Antibody mutants against a sunflower kinase

The target is a non-specific serine/threonine protein kinase from Helianthus annuus.

Target sequence: MCKMGKMKKLLMIQNNFTGGLPENYASCTSLIRLRVKNNSLSGRVPFGIWSLPNLGITDLEMNQFEGQVGRNIGEAKSLAHLFLANNRFSGELPMEISNASSMVEIRLTSNLFSGEIPVILVA

Starting Fv, with heavy (HC) and light (LC) chains each numbered sequentially: VH: QVQLVESGAEVKKPGSSVKVSCKASGGTFRKYIFSWVRQAPGQGPEWMGGISPIEGTTKYAPKFQGRVTITADDFAGTVYMELSSLRSEDTAMYYCAKIGGDYFFDYMDVWGKGTTVTVSS VL: QSVLTQPPSVSAAPGQKVTISCSGSSSNFFYNDVSWYQQLPGTAPKLLIYDDNKRPSGIPDRFSGSKSGTSATLGITGLQTGDEADYYCGTGMIWGSIQAVFGGGTKLTVL

This is the structural model for those sequences.
């Protein structure tokens, strides 16, 4: 899908897709928008997705994703909007999320997160 | 093909509120993202905010945050914009528009014909 | 004052070519595509160009768009008197607040 390194937008909002996000999406460093909201996607998000360097919007809402947010999210220097609501994400939010310095909006509602709230989310 | 029709022109006094409606016909209303844009006489367009009925989200431009409320009635296929605490500077043509891309800041591919709101004493 | 800057006016004769510029921040132009709108006198804006250089159906290929760094350009060849209008660029802005922004507009006169 991203072999030429030119794909900027991956937009699949409101479809009936199933299964997981393909592992090879984690290497698509040209992505600026990843939006798969409102599908039947499941499984763990490939670890490299959390750290994509140019990704400004990550929208995984209204799916059945599980697992934890990767610690490498602190490397996501362009990430401004992180939308994870209505999934099965679990565990603690990594403290490294505070290193994602472009973050403006985070939506975590209706998940299985636990533990302490990082200070950046109090803004 | 989608068509957008705003409600009729209004004349309002300073300090009051106005609520403009935008009836969408054609296509699938729930899947569209709608914007409200105004244009004062002799000036360029100014984005006020937008709504995504399917996502259940609304965004407002910082200039209008706190004065504008955008809502949608999925059953009626209609989007509303209410602007409060009107001033003479709010005198403008008000347009609704449909986003052609995937989010509020994308291009607007269908525009209504607009409706005038005049604020005078 | 607009975050997107356009010249206030341009003019050219029928049959000629004209370009209209739009200056913006490098970050917005990197993350967001440029759109162009035509506003004929007394009418609503109409989309001419989206995604920097794409034409919607019904827009003739004498309208073109490009973007480089902090500059975007609308090109119009084979000018017609019916092209006399105001032209606006638009783009997104995602840091601080999600919003759409427009340039101040360029009046095209066909002489």

All structures and mutational effects here are inferred from computer predictions, not measured.

We begin with LC Y31S+W95S. LC Y31 lies against target I32, N54 and S78, hydrogen-bonding to the last, while LC W95 grazes target S78, A80 and S102. The mutant's predicted affinity trails that of the starting design. LC S31 only brushes the target and LC S95 has no steady partner, so the serines are probably too small to replace the rings.

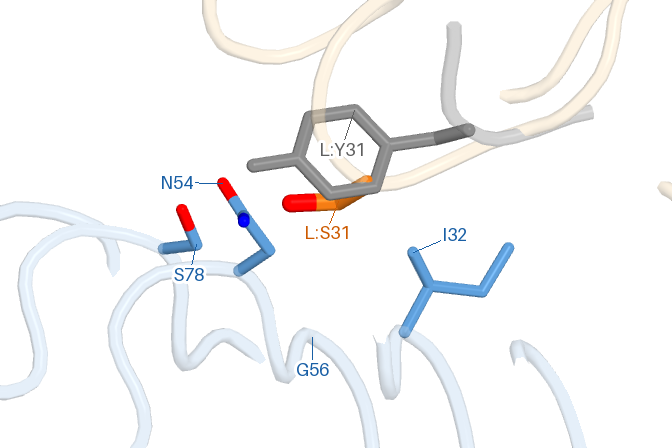
LC Y31S near target I32, N54, G56 and S78, with the old side chain gray, the new one orange and the target blue. The close-ups each come from a single predicted structure, whose polar contacts are dashed; the discussion ignores those that don't recur across predictions.

Next is HC I54V+D102T+Y103W with LC F30L. HC I54 touches target Q14, HC D102 forms salt bridges with target R33 and R35, HC Y103 rests on target R35 and I57, and LC F30 meets target N54. Here's what the set does: it sharply lowers predicted affinity. No reliable complex emerges, and losing the acid between the arginines is one plausible cause.

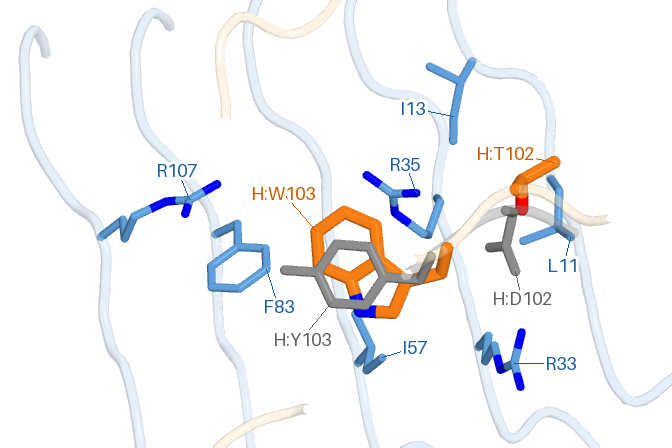
HC D102T+Y103W with target L11, R33, R35 and I57.

In HC I54W+F105L, the outgoing isoleucine contacts target Q14 and the phenylalanine covers target R33 and I57. If we introduce the pair, we see tighter modelled binding, and this becomes the incumbent. HC W54 spreads across target I13 and Q14, while HC L105 only skims its neighbors. The broad indole likely supplies the gain, though it is not tested alone.

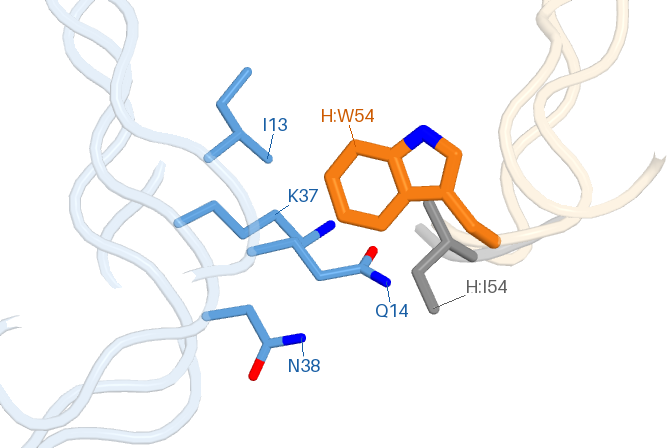
HC I54W beside target I13, Q14, K37 and N38.

LC F30G+D33N alters CDR-L1, where the phenylalanine leans on target N54 and the aspartate pairs with target K9. Our calculations indicate that it strongly disfavors complex formation. The pose is uncertain, but giving up both a ring and a complementary charge could explain the loss.

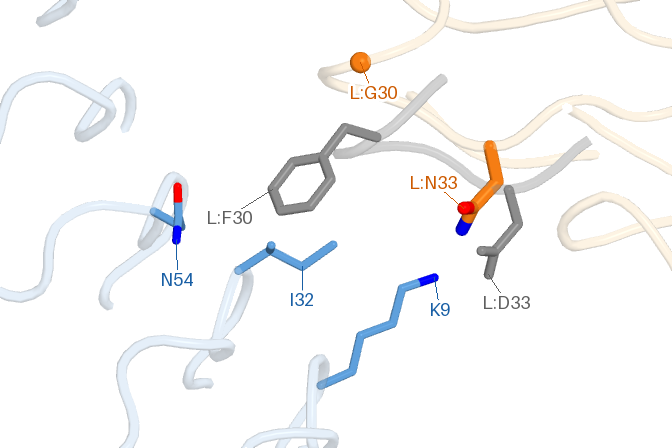
LC F30G+D33N with target K9, I32 and N54.

HC E55Q+L105P with LC I98V replaces a glutamate bridging target R35 and K37, a leucine skimming target R33 and I57, and an isoleucine against target H81. The predicted consequence is greatly weakened binding, with no dependable structure. Glutamine cannot keep the salt bridges, and proline may distort CDR-H3.

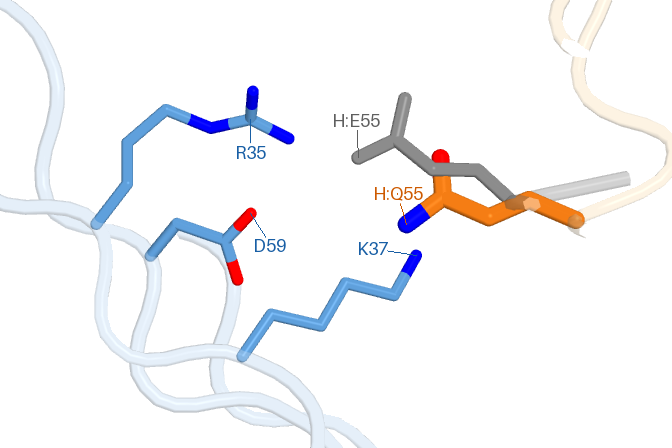
HC E55Q laid onto the incumbent's pose, near target R35, K37 and D59.

Now take HC Y103D with LC Y31I+D33Y+G96D. HC Y103 contacts target R35 and I57, and LC Y31 hydrogen-bonds to target S78. LC D33 pairs with target K9, and LC G96 sits lightly by target H81 and V104. The computed effect on binding is strongly negative. The antibody cannot be placed reliably, perhaps because both interface tyrosines and a salt bridge go at once.

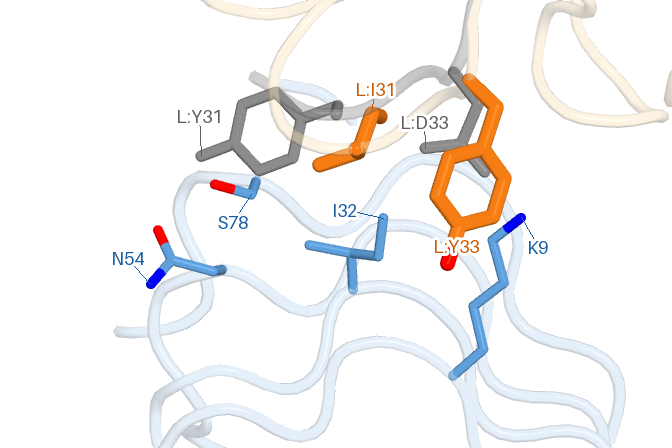
LC Y31I+D33Y laid onto the incumbent's pose, near target K9, I32, N54 and S78.

In HC T57I+L105E with LC D51H, the threonine has no steady partner, the leucine skims target R33 and I57, and the aspartate grazes target K9. Predicted affinity falls far below the incumbent's. No trustworthy pose results, and such light contacts hardly explain why. Adding an acid near an arginine is evidently no guarantee of a gain.

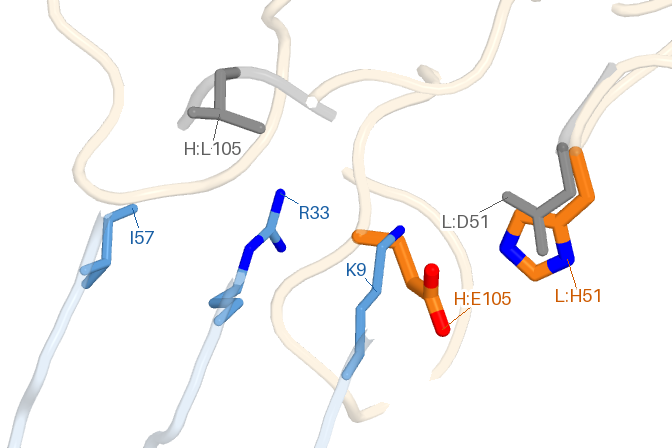
HC L105E and LC D51H laid onto the incumbent's pose, near target K9, R33 and I57.

HC D106E with LC I98P changes an aspartate paired with target R33 and the isoleucine against target H81. Here the pair lowers predicted affinity. HC E106 reaches both target K9 and R33, and LC P98 keeps its neighbor, but HC D102 loses its bridge to target R33. The longer acid may disturb the arrangement around that arginine, or the proline may strain CDR-L3.

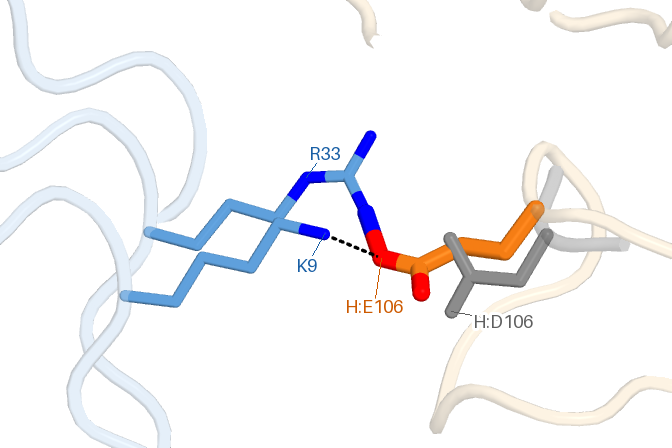
HC D106E with target K9 and R33.

LC W95H+G96S+I98L+A100V reworks CDR-L3. The tryptophan hydrogen-bonds to the backbone of target S78, the glycine grazes target H81 and V104, the isoleucine meets target H81, and the alanine makes no steady contact. With these introduced, we see much tighter predicted binding and have a new incumbent. LC H95 keeps the hydrogen bond, LC L98 stays against target H81, LC S96 brushes target V104, and LC V100 remains uninvolved. HC L105 also settles onto target R33. The loop may simply sit better, but such similar contacts do not account for so large a gain.

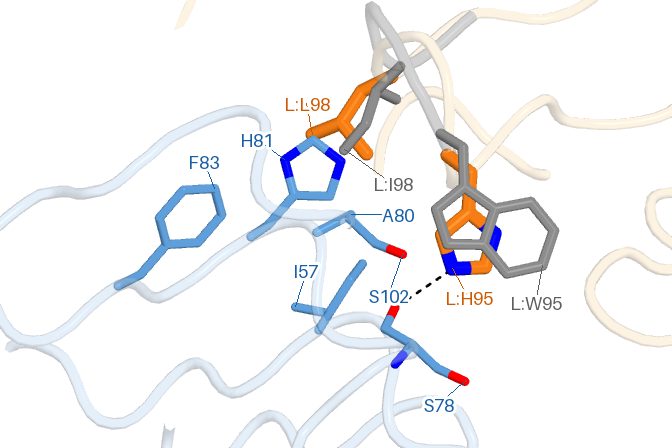
LC W95H+I98L with target S78, A80, H81 and F83.

HC L105M with LC N28L+P56A changes the leucine on target R33 and two residues without steady target contacts. Our calculations indicate that this favors complex formation, so it becomes the incumbent. HC M105 still lies against target R33, the LC substitutions gain no partners, and HC Y103 loses a contact with target F83. Flexible methionine may follow the arginine's aliphatic stem better, although the contacts leave the cause open.

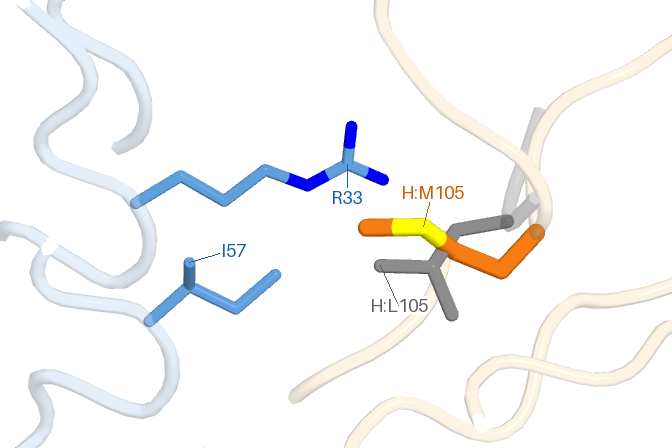
HC L105M beside target R33 and I57.

In HC K31S+T57S with LC F30V, the lysine grazes target Q14, the threonine grazes target R107, and the phenylalanine rests on target N54. The predicted consequence is much weaker binding. Neither serine holds a contact, LC V30 merely brushes target I32, and HC D102 no longer nestles against target R35. Shrinking these peripheral side chains seems to loosen the fit.

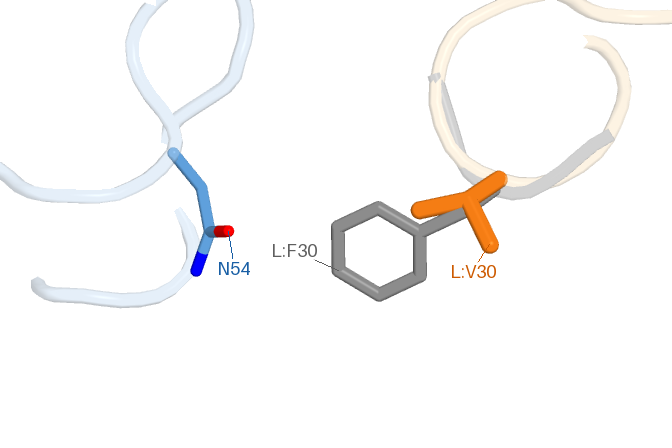
LC F30V near target N54.

HC D106Q with LC Y31M replaces the aspartate bridging target R33 and the tyrosine on target I32, N54 and S78. The modelled effect on binding is strongly negative. HC Q106 has no steady partner. LC M31 keeps target I32 and makes a backbone hydrogen bond to target R33, but loses target S78. HC W54 also comes away from target I13, Q14 and N38, suggesting that the whole Fv shifts.

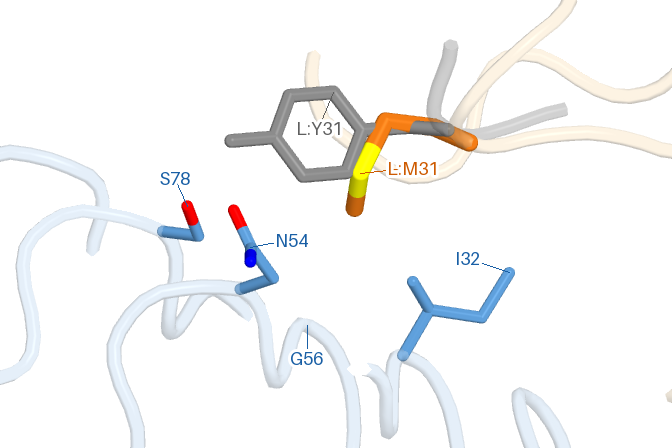
LC Y31M with target I32, N54, G56 and S78.

Next comes HC Y103K+D106W with LC H95F+L98N. The HC residues engage target R35 and R33 respectively, LC H95 meets target S78 and A80, and LC L98 touches target H81. Expected affinity trails far behind the incumbent's, and the pose is unresolved. Adding a lysine and removing an acid beside arginines probably hurts, and phenylalanine lacks histidine's hydrogen-bonding ability.

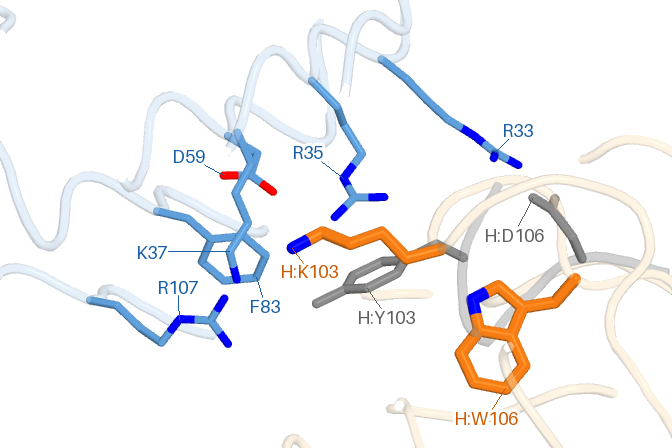
HC Y103K+D106W laid onto the incumbent's pose, near target R33, R35 and K37.

HC D102L with LC D33R+L98I changes the aspartate bridging target R33 and R35, the aspartate bridging target K8 and K9, and the leucine on target H81. This sharply lowers predicted affinity and leaves no convincing complex. Both acids are gone, and the new arginine would likely repel the target's lysines.

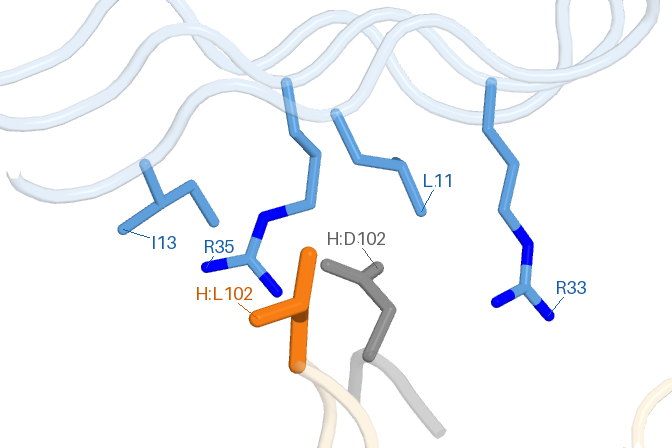
HC D102L with target L11, I13, R33 and R35.

The best design overall carries HC I54W+F105M and LC N28L+P56A+W95H+G96S+I98L+A100V. It has a confidently modelled interface and is predicted to bind far better than the starting Fv.

Final sequence: VH: QVQLVESGAEVKKPGSSVKVSCKASGGTFRKYIFSWVRQAPGQGPEWMGGISPWEGTTKYAPKFQGRVTITADDFAGTVYMELSSLRSEDTAMYYCAKIGGDYFMDYMDVWGKGTTVTVSS VL: QSVLTQPPSVSAAPGQKVTISCSGSSSLFFYNDVSWYQQLPGTAPKLLIYDDNKRASGIPDRFSGSKSGTSATLGITGLQTGDEADYYCGTGMIHSSLQVVFGGGTKLTVL

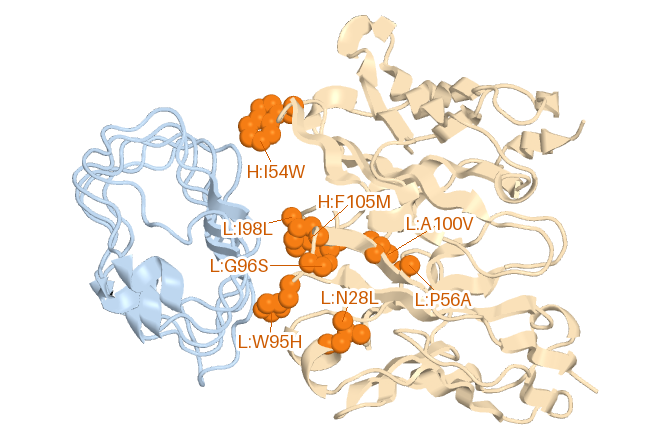
The final complex, with the target pale blue, the binder pale orange and side chains that differ from the start as orange spheres.

The predictions favor a binder that meets this target's basic face with well-placed acids. HC D102 and D106 serve target R33, HC D102 and E55 serve target R35, and HC E55 also reaches target K37. LC D33 and D51 face the target K8/K9 patch, while HC K59 pairs with target E105.

Around these charges, the predictions favor aromatics: HC W54 over target I13 and Q14, HC Y103 on target R35, and LC F30 and Y31 around target N54, with the tyrosine bonding to target S78. HC position 105 suits a flexible hydrophobic side chain, LC position 95 a ring that can hydrogen-bond to the target backbone, and LC position 98 a leucine against target H81. Because mutations always came in groups, each preference is an inference. On that footing, avoid neutralizing or reversing the acids, shrinking the CDR-L1 aromatics, or putting proline into the CDR3 contact positions.